A binder for this site on a Dabb family protein from Microbacteriaceae has to cover a helical surface of small nonpolar side chains, accommodate both acidic and basic residues around it, and fit a partly hydrophobic region where helices meet strands. All structures and effects on binding here come from computational prediction, not measurement.

Target sequence: MIVHNIAFKLAETDPRVRAEQTAEFARRIRDLGGKVPGLQSISVGTDVGRIADHYDLVLVSHHDSYEDLEAYQAHPLHVEVIEFGKTIVSARACVDYEVA

Starting minibinder, 85 residues: MRRRFRRFMAGAITRIYEELGSMAALVAMLNQFASGGEVEEDVFNYFRNTFEEELRENGGEDLLSLSDDEFLLLMREYVHDLRNF

This is the structural model for those sequences.
Amino acid sequence: MIVHNIAFKLAETDPRVRAEQTAEFARRIRDLGGKVPGLQSISVGTDVGRIADHYDLVLVSHHDSYEDLEAYQAHPLHVEVIEFGKTIVSARACVDYEVA
Amino acid sequence: MRRRFRRFMAGAITRIYEELGSMAALVAMLNQFASGGEVEEDVFNYFRNTFEEELRENGGEDLLSLSDDEFLLLMREYVHDLRNF
């Protein structure tokens, strides 16, 4: 099993706009659940907002194999989420790890 | 340029997926772009020709002027972005 983890940092400096963008991005990510072959599960957590330099949200997804992760990433629905994400994200940190 | 490339390439990939009827086949071809190695000529041409169809149908004709090297560079960046989302 592969666990795919990405933390995102948004570019926006206005806290109200940034919170709105975070919520919309999280909604789009969560909407992938149950719709995409190769996506076993997906969750999104938004930062509690107490530390100024923290990233804004983290996506965690589970895939039965690395090939299933690749299929999920190429899927048109995921590509739509990427296109939205690219309009607001300034930094990403990604870790893929295997669990037995 | 990169934003517009991505939007038209997203449409092209959707079209390729629909034509193949196989996500495994699509992923295998995308992996050639991800590897940093050689891309088979027929795979390169399939993606480029489908991208150009997407441009002509959706008002992207200015991007028809991309050289093969420019297309390959942008395509490798595109696949890298897929793998980091």
């Amino acid at each position: 099993m592969i666990v795919h983890n990405i933390a995102f940092k948004l570019a926006e400096t206005d806290p109200r706009v940034r919170a709105e963008q975070t919520a919309e991005f999280a909604r789009r990510i969560r909407d992938l659940g149950g719709k995409v072959p190769g996506l076993q599960s997906i969750s999104v957590g938004t930062d509690v907002g107490r530390i100024a330099d923290h990233y804004d949200l983290v996506l965690v997804s589970h895939h039965d194999s690395y090939e299933d992760l690749e299929a999920y990433q190429a899927h048109p629905l995921h590509v739509e989420v990427i296109e939205f994400g690219k309009t607001i994200v300034s930094a990403r940190a990604c870790v893929d790890y295997e669990v037995a | 340029m990169r934003r517009r490339f991505r939007r038209f390439m997203a449409g092209a990939i959707t079209r390729i997926y629909e034509e193949l009827g196989s996500m495994a086949a699509l992923v295998a071809m995308l992996n050639q772009f991800a590897s940093g190695g050689e891309v088979e000529e027929d795979v390169f041409n399939y993606f480029r020709n489908t991208f150009e169809e997407e441009l002509r149908e959706n008002g992207g004709e200015d991007l028809l002027s991309l050289s093969d090297d420019e297309f390959l560079l942008l395509m490798r960046e595109y696949v890298h972005d897929l793998r980091n989302f």

Target residues are always labelled as such; all others belong to the binder. Initially, binder helices 1 and 2 lie against the helical surface, while helix 5 and the tail extend toward the strands. Each variant is made from the baseline, the best design so far.

## Variant 1

Mutating isoleucine 13 to alanine, tyrosine 78 to leucine and asparagine 84 to aspartate scores far below the starting design. Ile13 and Tyr78 only graze the target in the baseline, while Asn84 makes a backbone hydrogen bond with target Arg92. The variant cannot be placed reliably, so its contacts offer no explanation.

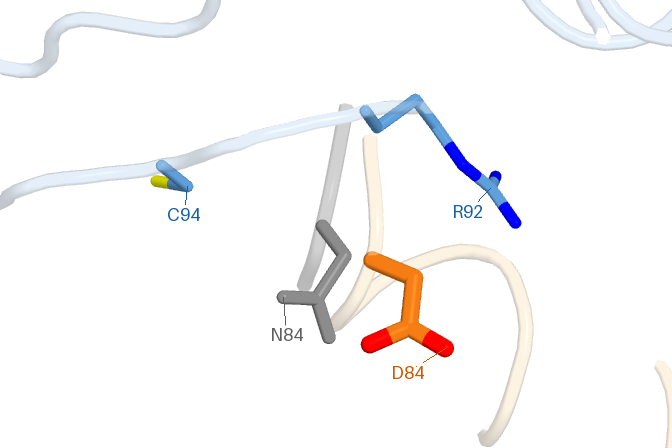
Asparagine 84 to aspartate near target Arg92 and Cys94, with the old side chain gray, the new one orange and target residues blue. The close-ups each come from a single predicted structure, whose polar contacts are dashed; the text goes by what most predictions agree on, which may be fewer bonds.

## Variant 2

With methionine 23 to valine, asparagine 31 to leucine and arginine 83 to asparagine, the design comes out far behind. Met23 originally covers target Ala71, Ala74 and His75, and Arg83 pairs with target Glu70. Removing that positive charge may hurt, but there is no dependable modelled complex to check.

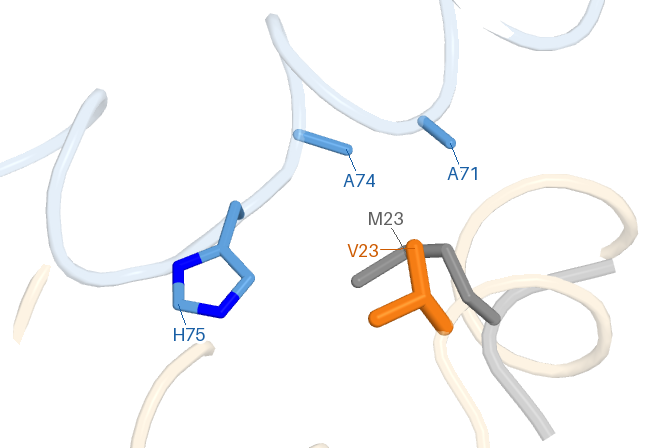
Methionine 23 to valine beside target Ala71, Ala74 and His75.

## Variant 3

Asparagine 31 to lysine plus tyrosine 78 to phenylalanine is predicted to strengthen binding. Where Asn31 hardly reaches target Glu70, the longer, positive Lys31 forms a salt bridge, taking over from Arg83. Phe78, lacking the hydroxyl, settles against nonpolar target Val79, and Leu30 meets target Ala74. Either mutation could be responsible, and both enter the baseline.

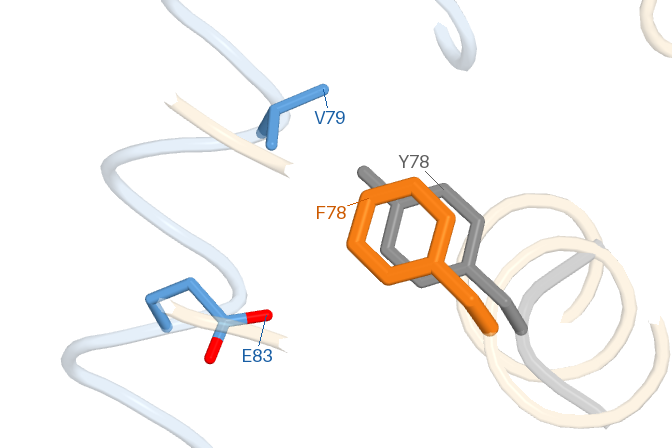
Tyrosine 78 to phenylalanine near target Val79 and Glu83.

## Variant 4

Changing isoleucine 13 to valine, leucine 30 to tryptophan and aspartate 81 to lysine makes binding far less likely, by the model. No trustworthy arrangement emerges. Asp81 forms salt bridges with target Lys86 and Arg92, so lysine plausibly brings repulsion, and tryptophan may also crowd target Ala74.

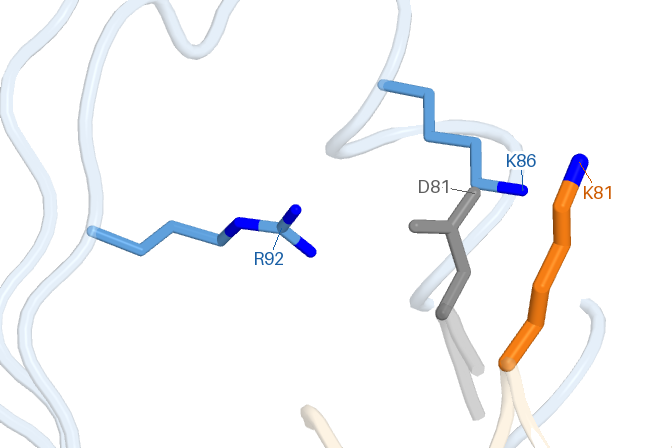
Aspartate 81 to lysine beside target Lys86 and Arg92.

## Variant 5

Arginine 7 to alanine, lysine 31 to glutamate and arginine 83 to glutamate together score far below the baseline. Position 7 stays peripheral, and position 83 keeps its backbone hydrogen bond to target Gln73. The likeliest cause is Glu31, which puts a negative charge beside target Glu70 in place of a salt bridge.

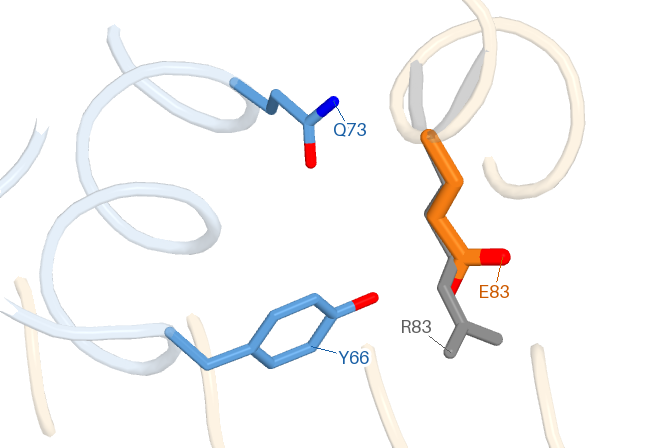
Arginine 83 to glutamate near target Tyr66 and Gln73.

## Variant 6

The pair phenylalanine 78 to isoleucine and leucine 82 to glutamine comes out behind in the prediction. Both positions lose their packing against target Val79. Gln82 stays against target Ile82 and gains a backbone hydrogen bond to target Gln73, which apparently does not repay the lost hydrophobic contact.

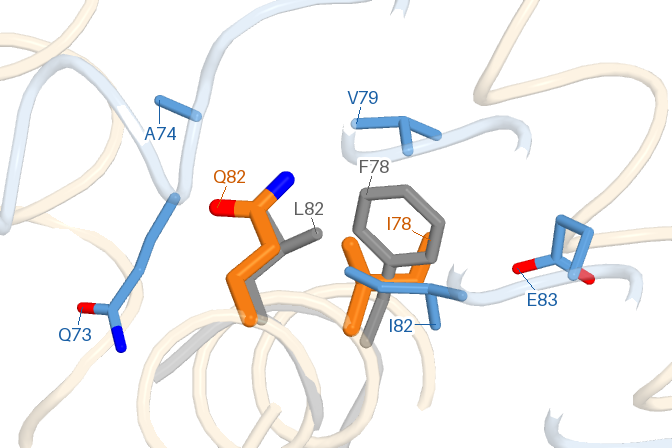
Leucine 82 to glutamine and phenylalanine 78 to isoleucine near target Gln73, Val79 and Ile82.

## Variant 7

Mutating arginine 6 to asparagine, leucine 82 to glycine and phenylalanine 85 to aspartate is predicted to weaken binding greatly. The model finds no convincing placement. The mutations remove the salt bridge partner of target Glu83 and the nonpolar side chains facing target Phe8, Val79 and Ile82; any of these losses could matter.

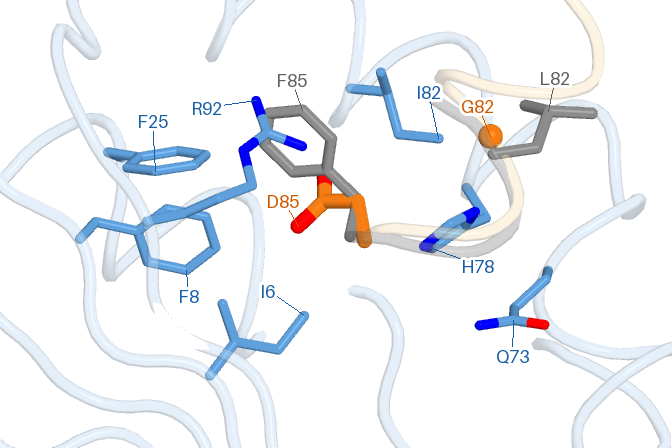
Phenylalanine 85 to aspartate and leucine 82 to glycine near target Phe8, His78, Ile82 and Arg92.

## Variant 8

With methionine 23 to alanine, glutamate 53 to aspartate and leucine 55 to alanine, the design scores far above the baseline. Met23 spans target Ala71, Ala74 and His75, whereas Ala23 rests only on target Ala71. Leu26 replaces Leu30 against target Ala74, and Lys31 and Phe78 pack less closely.

A smaller residue may let helix 2 seat better, although positions 53 and 55, away from the interface, could act through the fold. All three mutations carry forward.

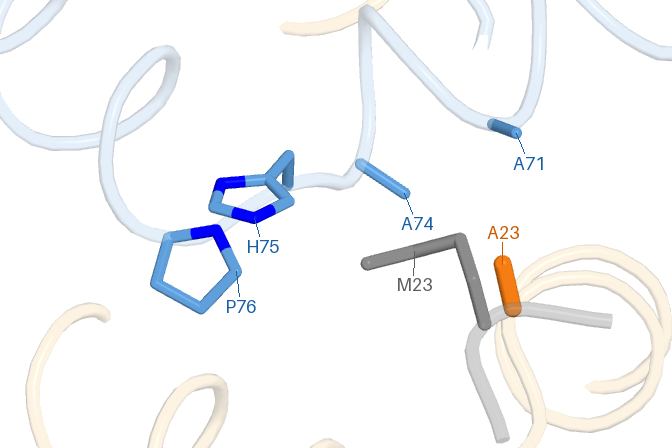
Methionine 23 to alanine beside target Ala71, Ala74, His75 and Pro76.

## Variant 9

Glutamate 40 to serine with aspartate 62 to glutamate scores about level with the baseline. Neither position makes lasting contact with the target before or after, which fits the result. The baseline is unchanged.

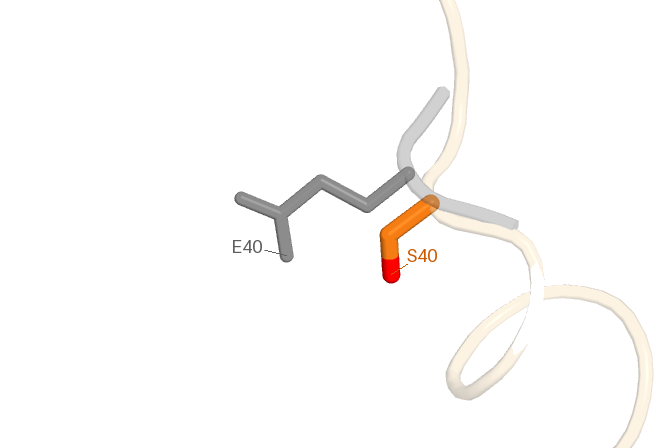
Glutamate 40 to serine, with no target residue near enough to show.

## Variant 10

Changing asparagine 84 to aspartate and phenylalanine 85 to lysine leaves the design far behind in the prediction. Lys85 loses the ring's contact with target Phe8 and brings positive charge near target Arg92. That arginine also loses its backbone hydrogen bond with position 84 and its salt bridge with Asp81, suggesting that the tail as a whole is disturbed.

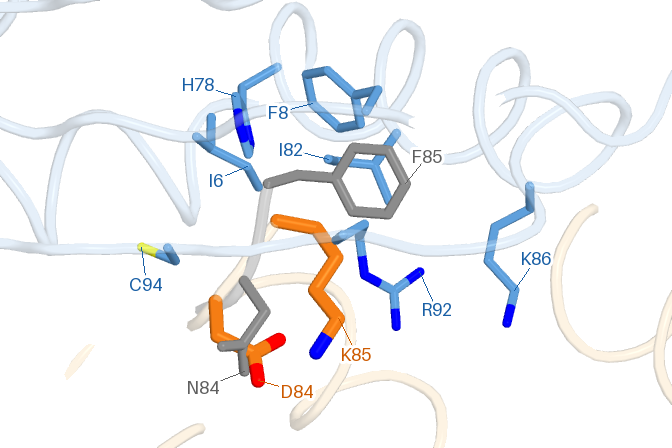
Phenylalanine 85 to lysine and asparagine 84 to aspartate near target Phe8, Ile82 and Arg92.

## Variant 11

A design carrying arginine 3 to aspartate, aspartate 81 to serine and leucine 82 to isoleucine is far less likely to bind, by the model. Short, neutral Ser81 gives up the salt bridges to target Lys86 and Arg92, probably outweighing the closer fit of Ile82 against the target's own Ile82. Phe85 also loses its backbone hydrogen bond to target His4, while position 3 has little contact to lose.

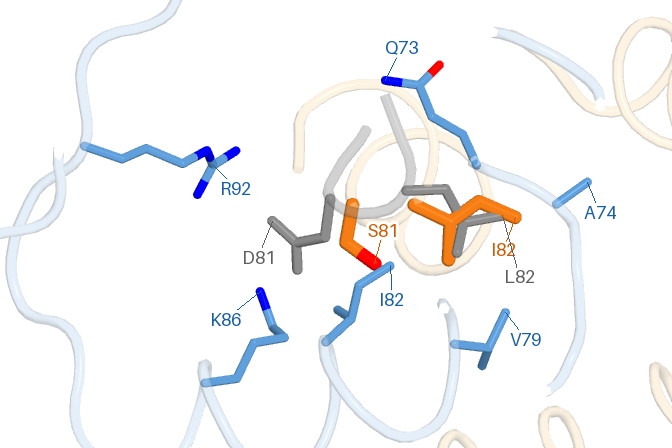
Leucine 82 to isoleucine and aspartate 81 to serine near target Ile82, Lys86 and Arg92.

## Variant 12

Leucine 30 to tyrosine, glutamate 40 to serine and leucine 66 to isoleucine together come out ahead in the prediction. Tyr30 lies against target Ala74, which Leu30 only brushes in the baseline. A broad ring covering a small methyl group is the likeliest benefit, since the other positions are off the interface and Ser40 also appears in neutral variant 9. All three join the baseline.

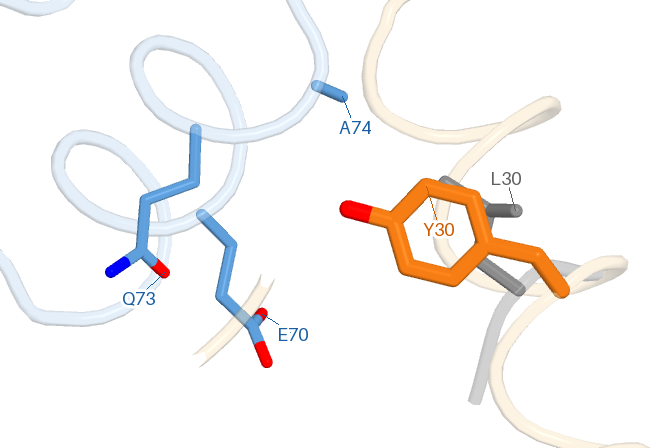
Leucine 30 to tyrosine beside target Glu70, Gln73 and Ala74.

## Variant 13

Tyrosine 17 to phenylalanine plus phenylalanine 78 to tyrosine scores below the baseline. Ring 17 still covers target His75 and Pro76, and ring 78 still skims target Val79 and Glu83. The contacts do not explain the drop.

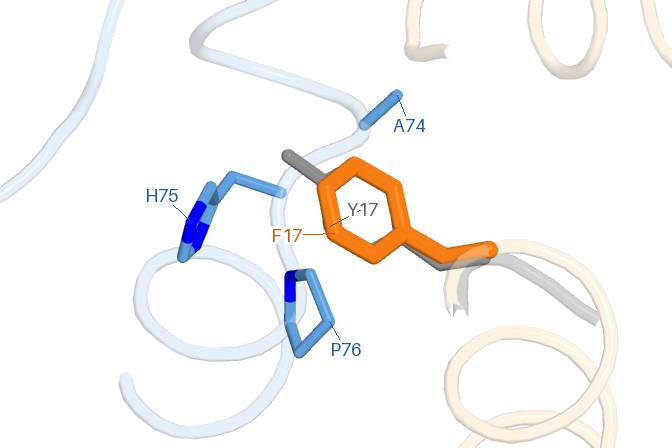
Tyrosine 17 to phenylalanine beside target Ala74, His75 and Pro76.

## Variant 14

Mutating alanine 10 to glycine, tyrosine 17 to isoleucine and lysine 31 to serine is predicted to weaken binding sharply. Ile17 loses the ring's packing against target His75 and Pro76, and Ser31 falls short of target Glu70. Glycine may also destabilize helix 1, so the blame cannot be assigned to one mutation.

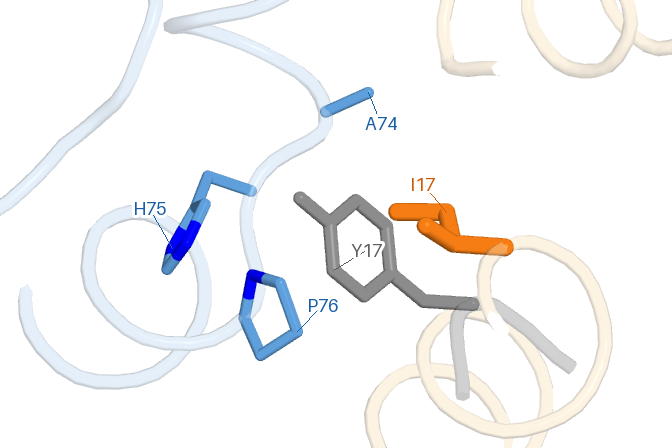
Tyrosine 17 to isoleucine near target Ala74, His75 and Pro76.

## Variant 15

With alanine 10 to isoleucine, leucine 26 to isoleucine and arginine 83 to isoleucine, the design scores far below the baseline. Ile10 presses on target Val79 and Glu83, and other side chains close around that valine. However, Ile26 pulls back from target Ala74, and Phe85 loses its backbone hydrogen bond to target His78. The added packing may come at the cost of fit elsewhere.

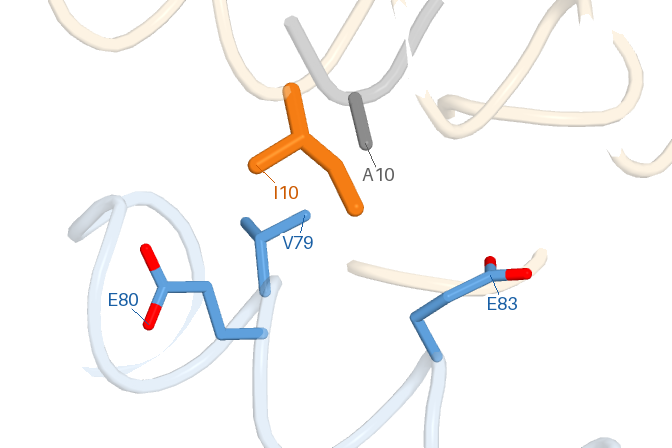
Alanine 10 to isoleucine beside target Val79, Glu80 and Glu83.

## Variant 16

Alanine 10 to glycine with lysine 31 to glutamine comes out far behind. A neutral hydrogen bond replaces the salt bridge to target Glu70, and Leu26 loses its packing against target Ala74. This suggests that charge matters at position 31, though Gly10, shared with variant 14, may contribute.

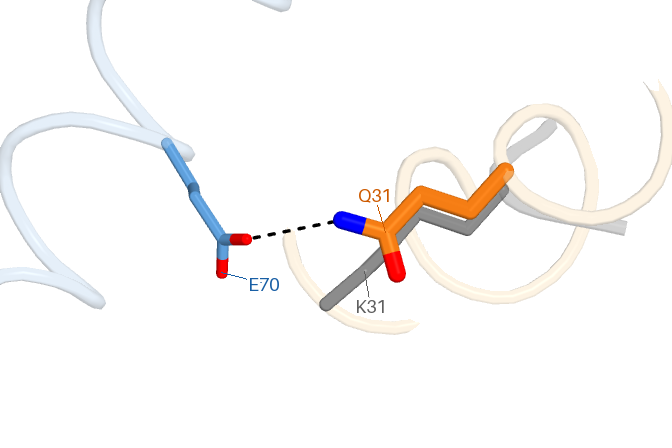
Lysine 31 to glutamine beside target Glu70.

## Variant 17

Changing threonine 14 to alanine, tyrosine 30 to histidine and leucine 82 to histidine makes binding much less likely, by the model. Ala14 and His30 keep their positions' contacts. His82 packs more closely than leucine and hydrogen bonds to target Glu83, while Val27 replaces Ala23 against target Ala71. Burying polar histidine may be costly, but the contacts give no clear cause.

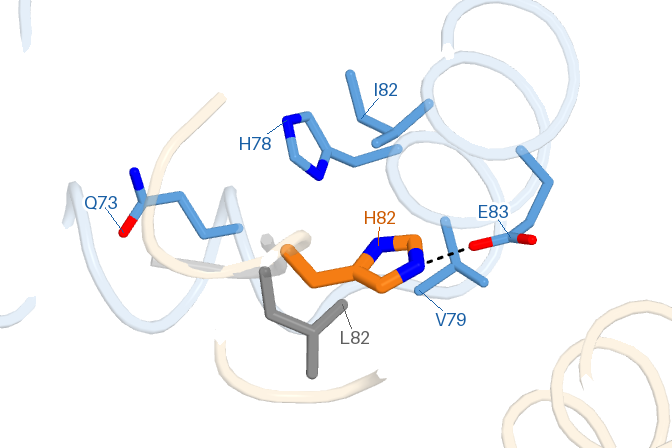
Leucine 82 to histidine near target Val79, Ile82 and Glu83.

## Variant 18

Threonine 14 to alanine, phenylalanine 78 to aspartate and arginine 83 to glutamine together score far below the baseline. Asp78 leaves the interface, Gln83 lacks the backbone hydrogen bond to target Gln73, and Tyr17 slips off target Pro76. An acid probably suits position 78 poorly, given the nearby nonpolar Val79 and acidic Glu83 of the target.

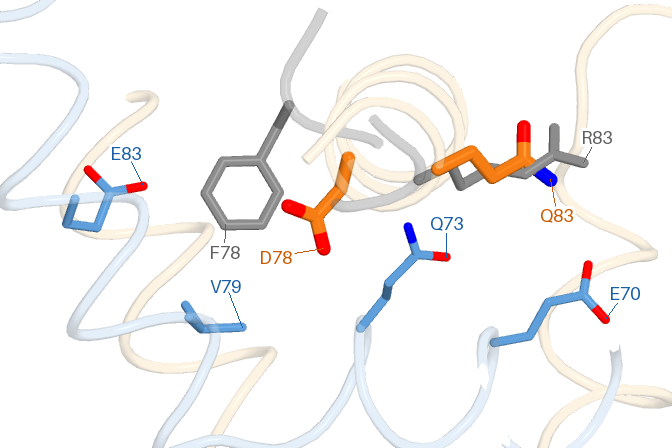
Arginine 83 to glutamine and phenylalanine 78 to aspartate near target Glu70, Gln73, Val79 and Glu83.

## Variant 19

The combination of aspartate 81 to valine, asparagine 84 to histidine and phenylalanine 85 to tryptophan is predicted to weaken binding greatly. Val81 still touches target Lys86 but cannot form salt bridges, while His84 keeps the backbone bond to target Arg92. Trp85 extends to target Val89 yet loses the backbone hydrogen bond to target His78. The larger ring apparently cannot offset these polar losses.

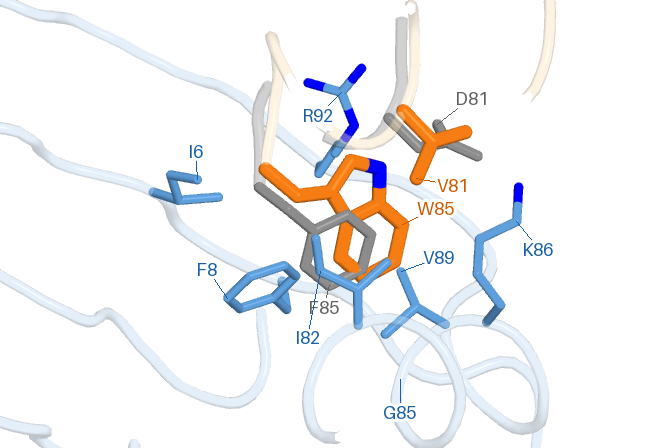
Phenylalanine 85 to tryptophan and aspartate 81 to valine near target Phe8, Lys86, Val89 and Arg92.

## The resulting design

Variant 12 is the best overall and scores far above the start, with a confidently predicted interface. It combines Lys31 and Phe78 from variant 3, Ala23, Asp53 and Ala55 from variant 8, and its own Tyr30, Ser40 and Ile66.

Final sequence: MRRRFRRFMAGAITRIYEELGSAAALVAMYKQFASGGEVSEDVFNYFRNTFEDEARENGGEDLLSISDDEFLLLMREFVHDLRNF

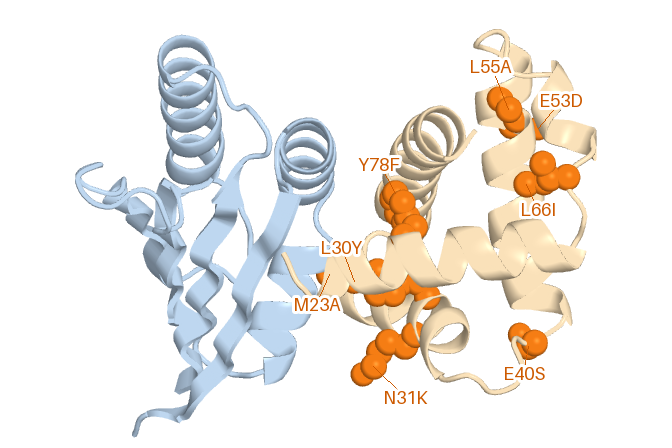
The final complex, with the target pale blue, the binder pale orange and side chains that differ from the start as orange spheres.

## What the target wants

Every variant combines mutations, so preferences at single positions are inferences. The predictions favor complementary charges around the site: Lys31 for target Glu70, Asp81 for target Lys86 and Arg92, and, on thinner evidence, Arg6 for target Glu83.

Across the helical surface, they favor a small residue at position 23 against target Ala71, Leu26 and an aromatic Tyr30 over target Ala74, and Tyr17 with Thr14 at target Pro76. Helix 5 does best with nonpolar Phe78 and Leu82. At the tail, they favor Phe85 against target Phe8 and Ile82, with residues 83 to 85 making backbone hydrogen bonds to target Gln73, Arg92, His4 and His78.

The predictions argue against neutralizing or reversing the charges at positions 31 and 81, placing charged residues at 78 or 85, putting polar ones at 82, or using glycine at 10. They also disfavor extra packing that comes at the expense of the salt bridges or the tail's hydrogen bonds.